Q: The target is a thioredoxin family protein from Actinomycetes: MQQQTLRDLGVDPGSRVTLLQFSSAFCAPCRATRRVLAGVAAMVDGVEHLEVDAESHLDAVRALDVTGTPTTLIVAGGEVVQRAGGVPTRAQVLAAVAKTLESA

The starting binder is a nanobody, numbered sequentially along its chain: QVQLQESGGGLVQPGGSLRLSCAASGSTFSDLDLGWYRQPPGKQREWVATIISSGRAFYADSVKGRFAISRDNAKNTVYLQMNDLKPEDTAVYYCNAVEGWDNSWGQGTQVTVSS

All structures and binding effects here are predictions, with no binder made or tested.

The first round is p.Ile52Phe in CDR2, where isoleucine grazes target Ala95 and Ala98. Is the variant a tighter or a looser binder?

A: Far looser, by prediction. It has no reliable pose, perhaps because the ring is too bulky beside that target helix.

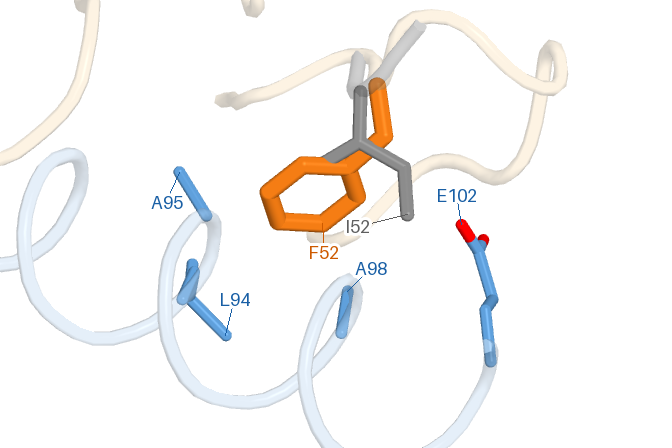
Mutation p.Ile52Phe overlaid on the earlier pose, with the old side chain gray, the new one orange, and target residues including Ala95 and Ala98 blue. The close-ups each come from a single predicted structure, whose polar contacts are dashed; some don't hold up in repeat predictions, and the text doesn't count them.

Q: Binder Trp101 in CDR3 contacts target Gln82, Ala84, Pro88, Gln92 and Ala96, and its backbone hydrogen-bonds to Gln92. What does p.Trp101His do to affinity?

A: It sharply lowers predicted affinity, leaving no dependable pose. The smaller, more polar ring probably cannot cover this broad patch.

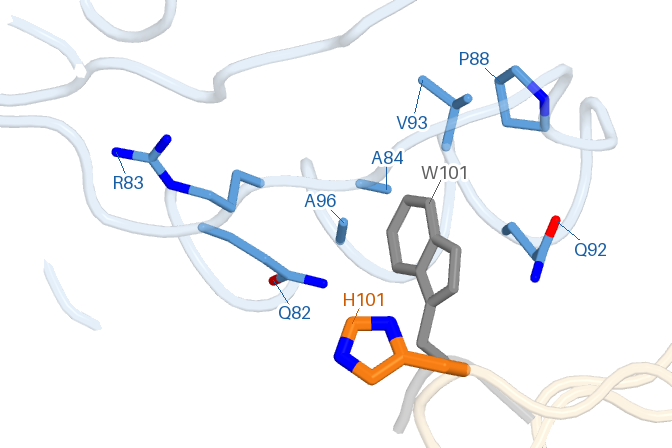
Mutation p.Trp101His beside target Gln82, Pro88 and Gln92.

Q: Binder Asp31 in CDR1 has no steady contact, while Thr50 in CDR2 rests against target Leu94. Should p.Asp31Gly with p.Thr50Ala bind worse than the baseline?

A: Yes, it is expected to bind far worse. No convincing pose emerges. A floppier loop or lost contact with Leu94 could be responsible.

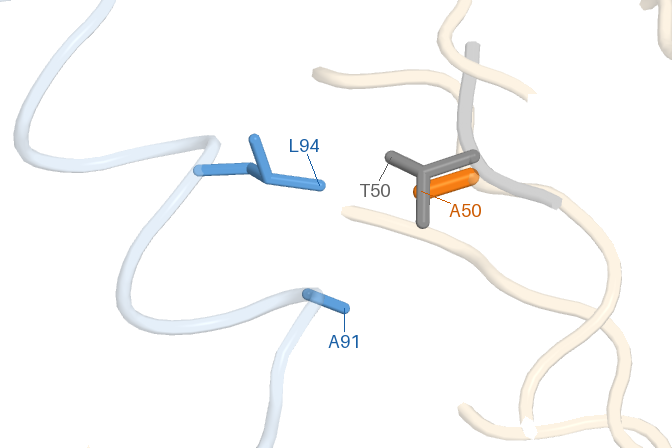
Mutation p.Thr50Ala near target Ala91 and Leu94.

Q: Binder Asp33 in CDR1 meets target Ala95, and Asn96 in CDR3 brushes target Ala91. Is binding tighter or looser with p.Asp33Met and p.Asn96Met?

A: Much looser in the model. The binder sits differently, with both methionines against target Lys99 and Met33 also against target Val81. The long, oily pair may not fit the original arrangement.

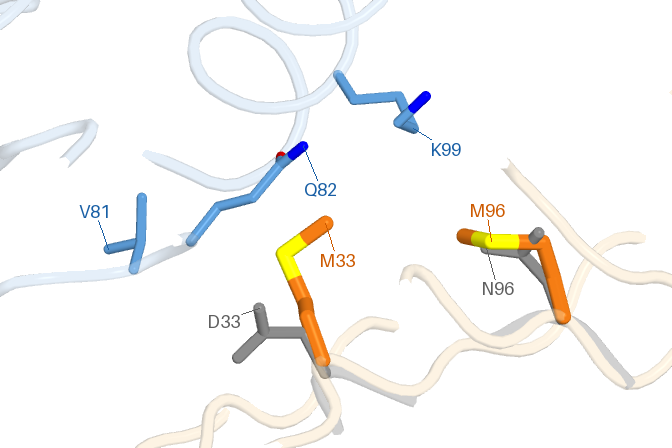
Mutations p.Asp33Met and p.Asn96Met near target Val81 and Lys99, with the old binder overlaid on the new pose.

Q: What do p.Thr50Glu and p.Asn96Arg do together, replacing residues beside target Leu94 and Ala91?

A: They greatly reduce computed affinity. The binder cannot be placed reliably, possibly because long, charged side chains suit that nonpolar surface poorly.

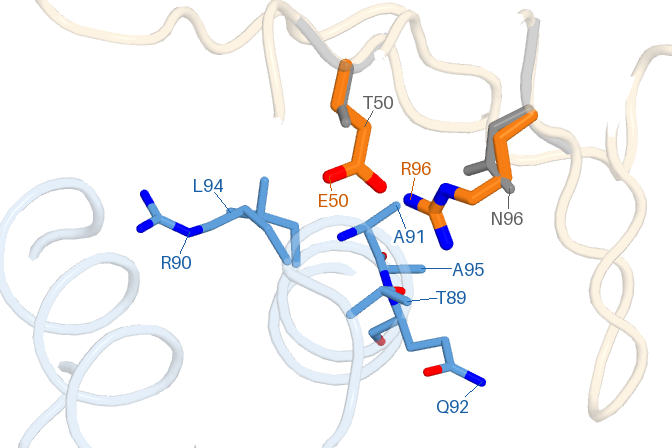
Mutations p.Thr50Glu and p.Asn96Arg overlaid on the earlier pose near target Ala91 and Leu94.

Q: Binder Asn103 in CDR3 touches and hydrogen-bonds to target Gln92. Should p.Asn103Glu bind worse?

A: No, it is predicted to bind better, and it becomes the baseline. Glutamate still touches Gln92 but now contacts target Thr89 and hydrogen-bonds there instead. Its extra length probably helps it reach that hydroxyl.

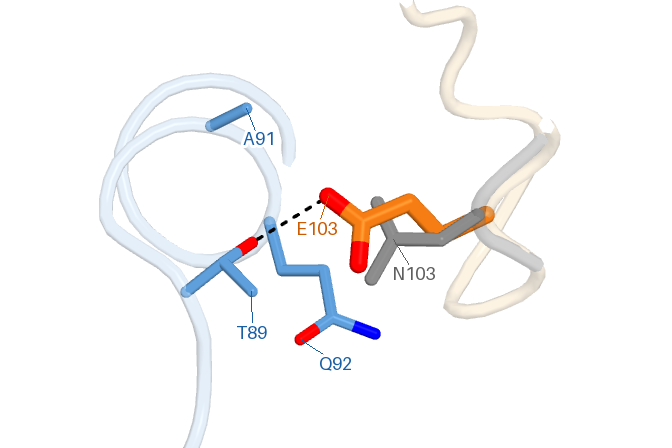
Mutation p.Asn103Glu beside target Thr89 and Gln92.

Q: Does p.Thr50Val, changing the threonine against target Leu94, make binding tighter or looser than this new baseline?

A: Far looser, the prediction says. Valine contacts target Ala91 and Leu94. Binder Asp33 gains a salt bridge to target Lys99, and binder Tyr37 and Ser54 gain hydrogen bonds to target Thr89 and Glu102. These gains don't explain the drop, though valine's similar size suggests threonine's hydroxyl matters.

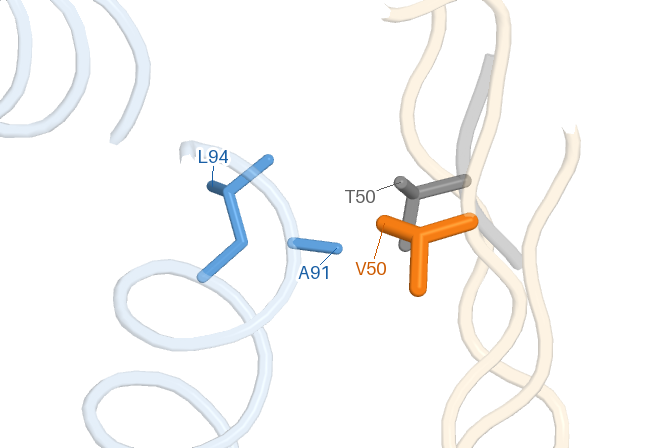
Mutation p.Thr50Val with target Ala91 and Leu94.

Q: Binder Trp101 spans the target patch around Ala84, Pro88 and Val93. What does p.Trp101Leu do to affinity?

A: Modelled affinity falls steeply, with no trustworthy pose. Hydrophobicity alone seems insufficient without tryptophan's wide, flat ring system.

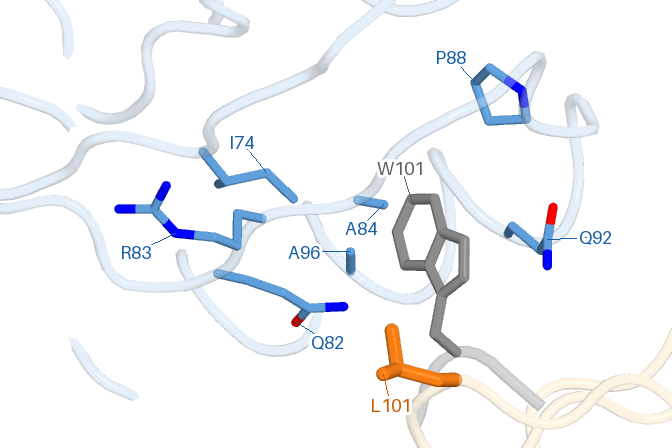
Mutation p.Trp101Leu overlaid on the earlier pose near target Ala84, Pro88 and Gln92.

Q: Binder Phe58 in CDR2 lies against target Met43, Val44 and Leu94. Should p.Phe58Tyr bind worse?

A: No, predicted binding is about the same, so the baseline stays. Tyrosine keeps those contacts, and its hydroxyl apparently adds little.

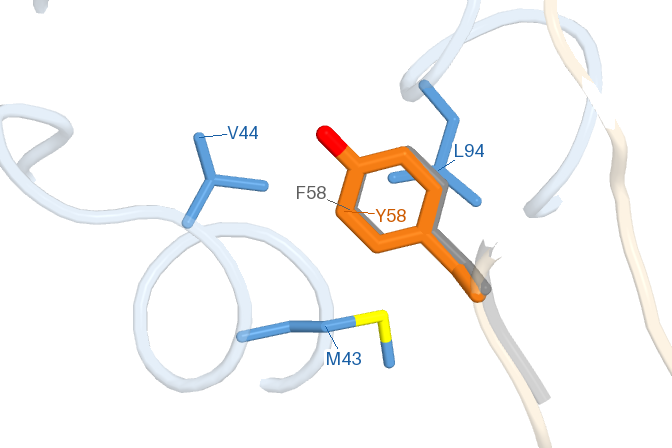
Mutation p.Phe58Tyr beside target Met43, Val44 and Leu94.

Q: Binder Ser53 in CDR2 skims target Glu102, while binder Glu103 engages target Thr89 and Gln92. Is p.Ser53Ile with p.Glu103Asp tighter or looser?

A: Much looser, as computed. Ile53 has no steady contact. Asp103 hydrogen-bonds to both Thr89 and Gln92 but no longer nestles against Thr89. Shorter reach may hurt, although either mutation could be responsible.

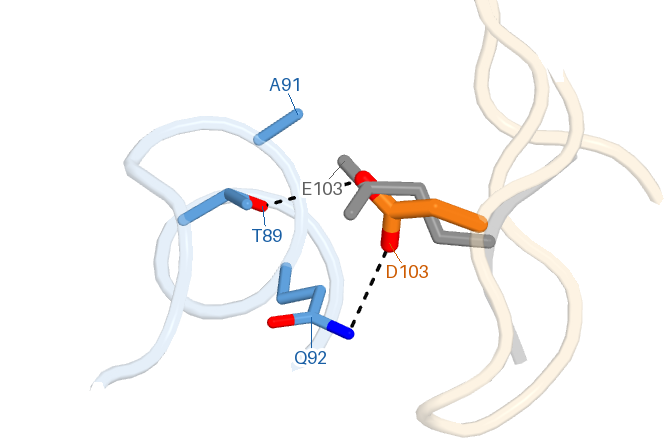
Mutation p.Glu103Asp near target Thr89 and Gln92.

Q: Binder Asp33 and Ile52 contact target Ala95 and Ala98, respectively. What do p.Asp33Asn and p.Ile52Val do to affinity?

A: They raise predicted affinity greatly, and both join Glu103 in the baseline. Each keeps its alanine contact, and binder Ser54 gains a hydrogen bond to target Glu102. Removing a charge and trimming bulk may let the loops settle against the helix, but neither mutation can be credited alone.

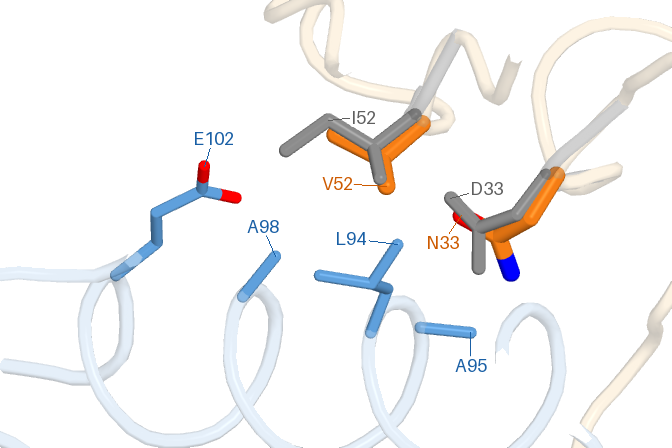
Mutations p.Asp33Asn and p.Ile52Val with target Ala95, Ala98 and Glu102.

Q: Binder Tyr59 in CDR2 only grazes target Met43. Should p.Tyr59Phe bind worse than the updated baseline?

A: No, expected binding is about equal, and tyrosine stays. Phenylalanine makes the same marginal contact, suggesting the hydroxyl matters little.

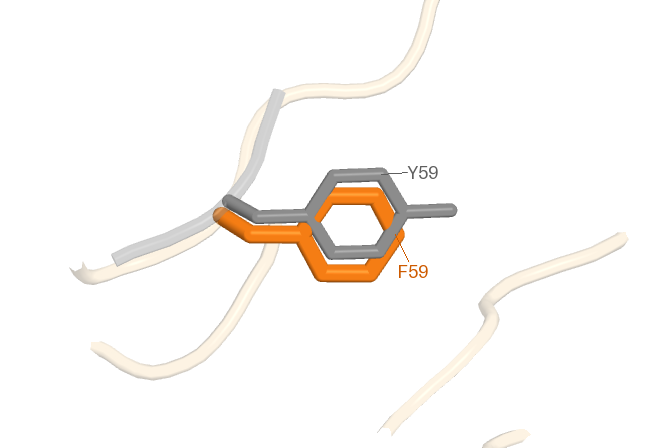
Mutation p.Tyr59Phe, with no target residue close enough to draw.

Q: Binder Val98 in CDR3 sits against target Ala91, Gln92 and Ala95. Is p.Val98Thr tighter or looser?

A: Far looser in the prediction. Threonine only brushes Gln92 and Ala95, although binder Val52 gains contact with Ala95. A hydroxyl in place of a methyl probably suits this alanine-rich surface poorly.

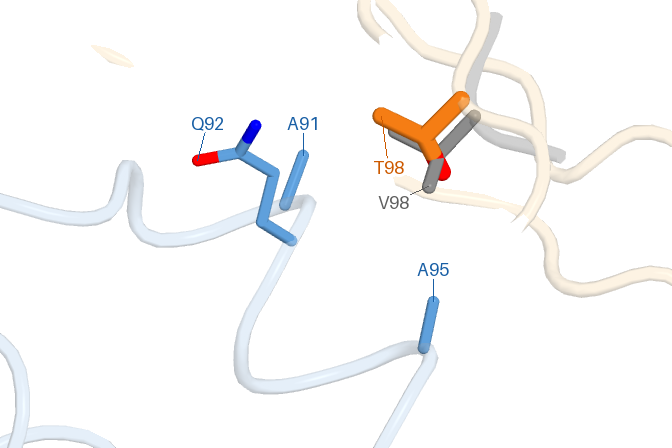
Mutation p.Val98Thr beside target Ala91, Gln92 and Ala95.

Q: In CDR2, binder Ser54 hydrogen-bonds to target Glu102, and Phe58 covers target Met43, Val44 and Leu94. What do p.Ser54Phe and p.Phe58Leu do?

A: They cut modelled affinity sharply. Phe54 touches Glu102 without the bond, and Leu58 contacts target Val44 and Ala98. Despite new contacts elsewhere, binder Tyr37 loses its bond to target Ala91, and binder Trp47 and Glu103 lose contact with target Arg90 and Gln92. Together, the mutations seem to unseat several anchors.

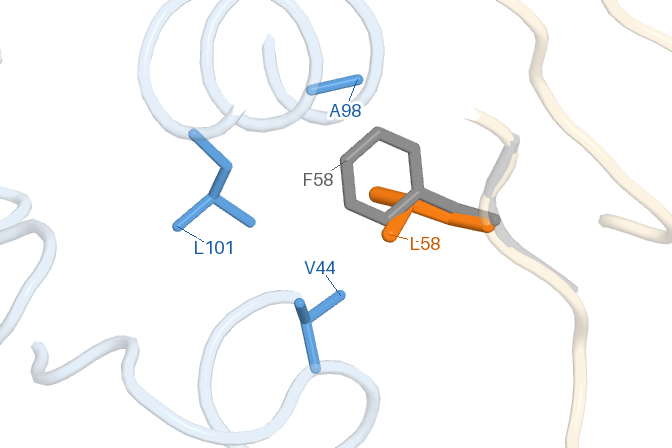
Mutation p.Phe58Leu near target Val44 and Ala98, with the old binder overlaid on the new pose.

Q: Binder Asn33 rests against target Ala95. Should p.Asn33Gln bind worse?

A: Yes, weaker binding is predicted. Glutamine also reaches target Lys99, but binder Tyr37 loses its bond to target Ala91, and binder Trp47 and Phe58 part from target Arg90 and Met43. Binder Arg56 also approaches the like-charged target Arg16. The extra length may nudge the interface out of alignment.

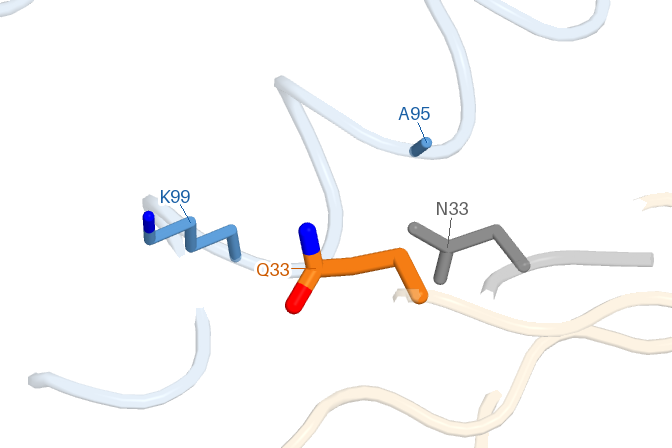
Mutation p.Asn33Gln with target Ala95 and Lys99.

Q: Binder Asn96 skims target Ala91, and Trp101 covers the patch around target Pro88. Is p.Asn96Phe with p.Trp101Met tighter or looser?

A: Much looser, by computation. Phe96 lies against Ala91, but Met101 keeps only the backbone bond to target Gln92, and binder Glu103 no longer leans on target Thr89. Losing tryptophan's surface is a plausible cause, given the earlier rounds, though Phe96 may contribute.

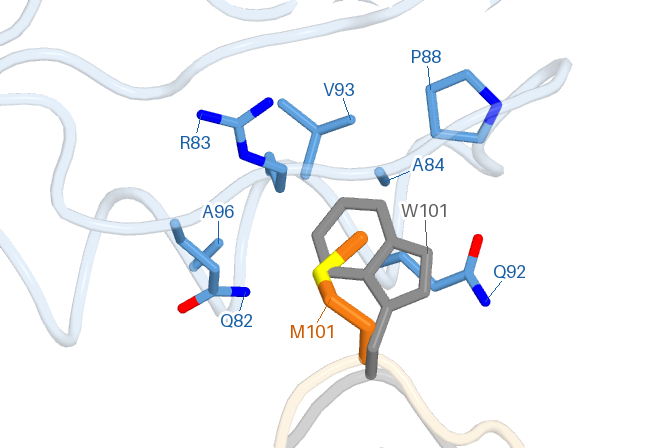
Mutation p.Trp101Met near target Gln82, Pro88 and Gln92.

Q: Binder Glu103 touches target Thr89 and Gln92, hydrogen-bonding to Thr89. What does p.Glu103His do to affinity?

A: It lowers predicted affinity. Histidine makes only a hydrogen bond to Gln92, again suggesting that engaging Thr89 matters.

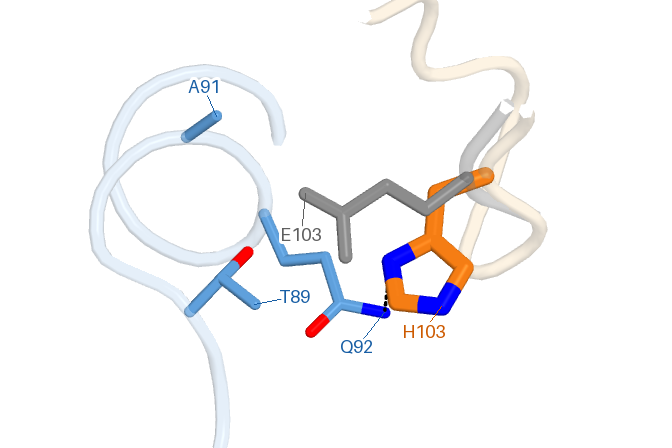
Mutation p.Glu103His beside target Thr89 and Gln92.

Q: Should p.Tyr59Ile, replacing the ring that brushes target Met43, bind worse?

A: No, modelled binding holds about steady, and the baseline stays. Isoleucine has no lasting target contact, so this position appears peripheral.

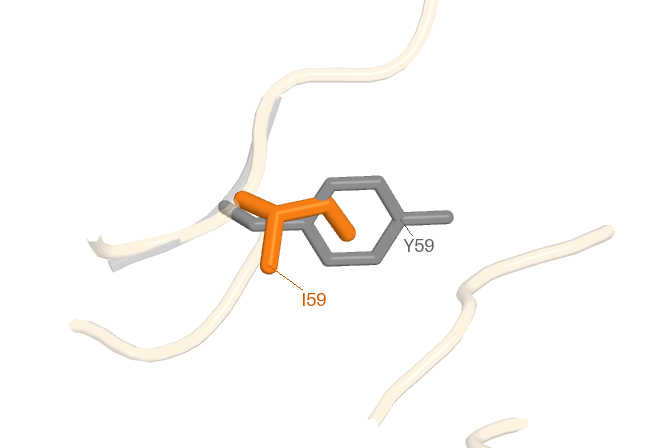
Mutation p.Tyr59Ile, with no target residue near enough to show.

Q: Is p.Phe58Trp tighter or looser, enlarging the ring against target Met43, Val44 and Leu94?

A: Neither; predicted affinity roughly matches the baseline, which keeps phenylalanine. Tryptophan touches the same residues, so its extra bulk seems tolerated but unrewarded.

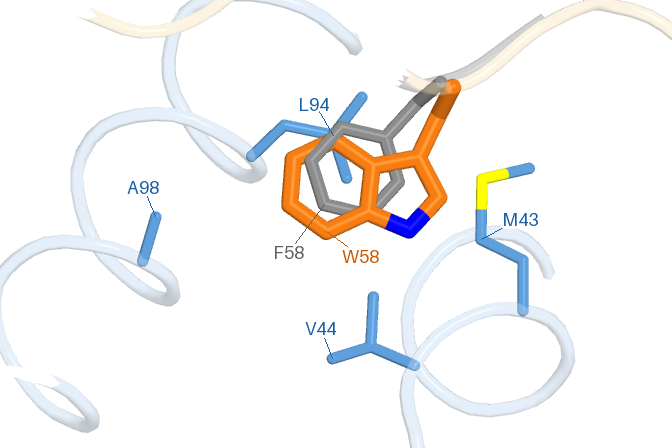
Mutation p.Phe58Trp with target Met43, Val44 and Leu94.

Q: Which design is best overall?

A: The one carrying p.Asp33Asn, p.Ile52Val and p.Asn103Glu, predicted to bind far better than the start: QVQLQESGGGLVQPGGSLRLSCAASGSTFSDLNLGWYRQPPGKQREWVATIVSSGRAFYADSVKGRFAISRDNAKNTVYLQMNDLKPEDTAVYYCNAVEGWDESWGQGTQVTVSS

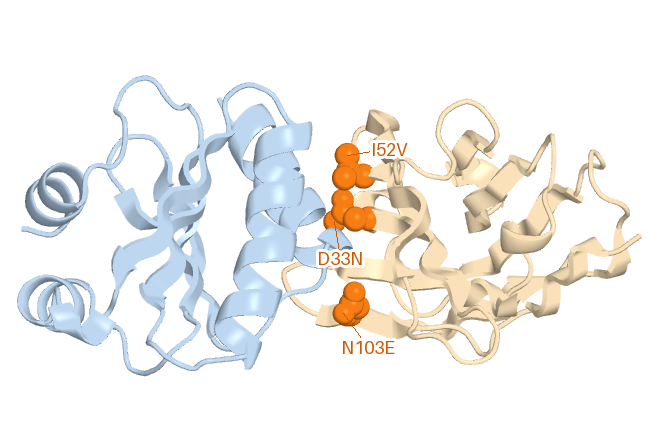
The final complex, with the target pale blue, the binder pale orange and side chains that differ from the start as orange spheres.

Q: What does this target want from a binder?

A: The predictions favor close nonpolar contact along the target helix bearing Ala91, Leu94 and Ala95, flanked by aromatic rings. On the binder, that means nonpolar Val98 against the helix, tryptophan at 101 over the target's Pro88 patch, and phenylalanine, tyrosine or tryptophan at 58 against target Met43 and Val44. Framework Tyr37 and Trp47, never varied here, add a hydrogen bond to the target's Ala91 backbone and contacts with its Met43, Arg90 and Leu94.

They also favor hydrogen bonds near both ends of the helix, from binder Glu103 to target Thr89 and binder Ser54 to target Glu102, along with the binder's Thr50 and its compact, neutral pairing of Asn33 and Val52. Binder position 59 appears tolerant.

They argue against shrinking Trp101, making position 98 polar, swapping Thr50 for valine, or adding bulk at 33 or 52. New contacts alone do not guarantee better predicted binding, especially when existing ones are lost.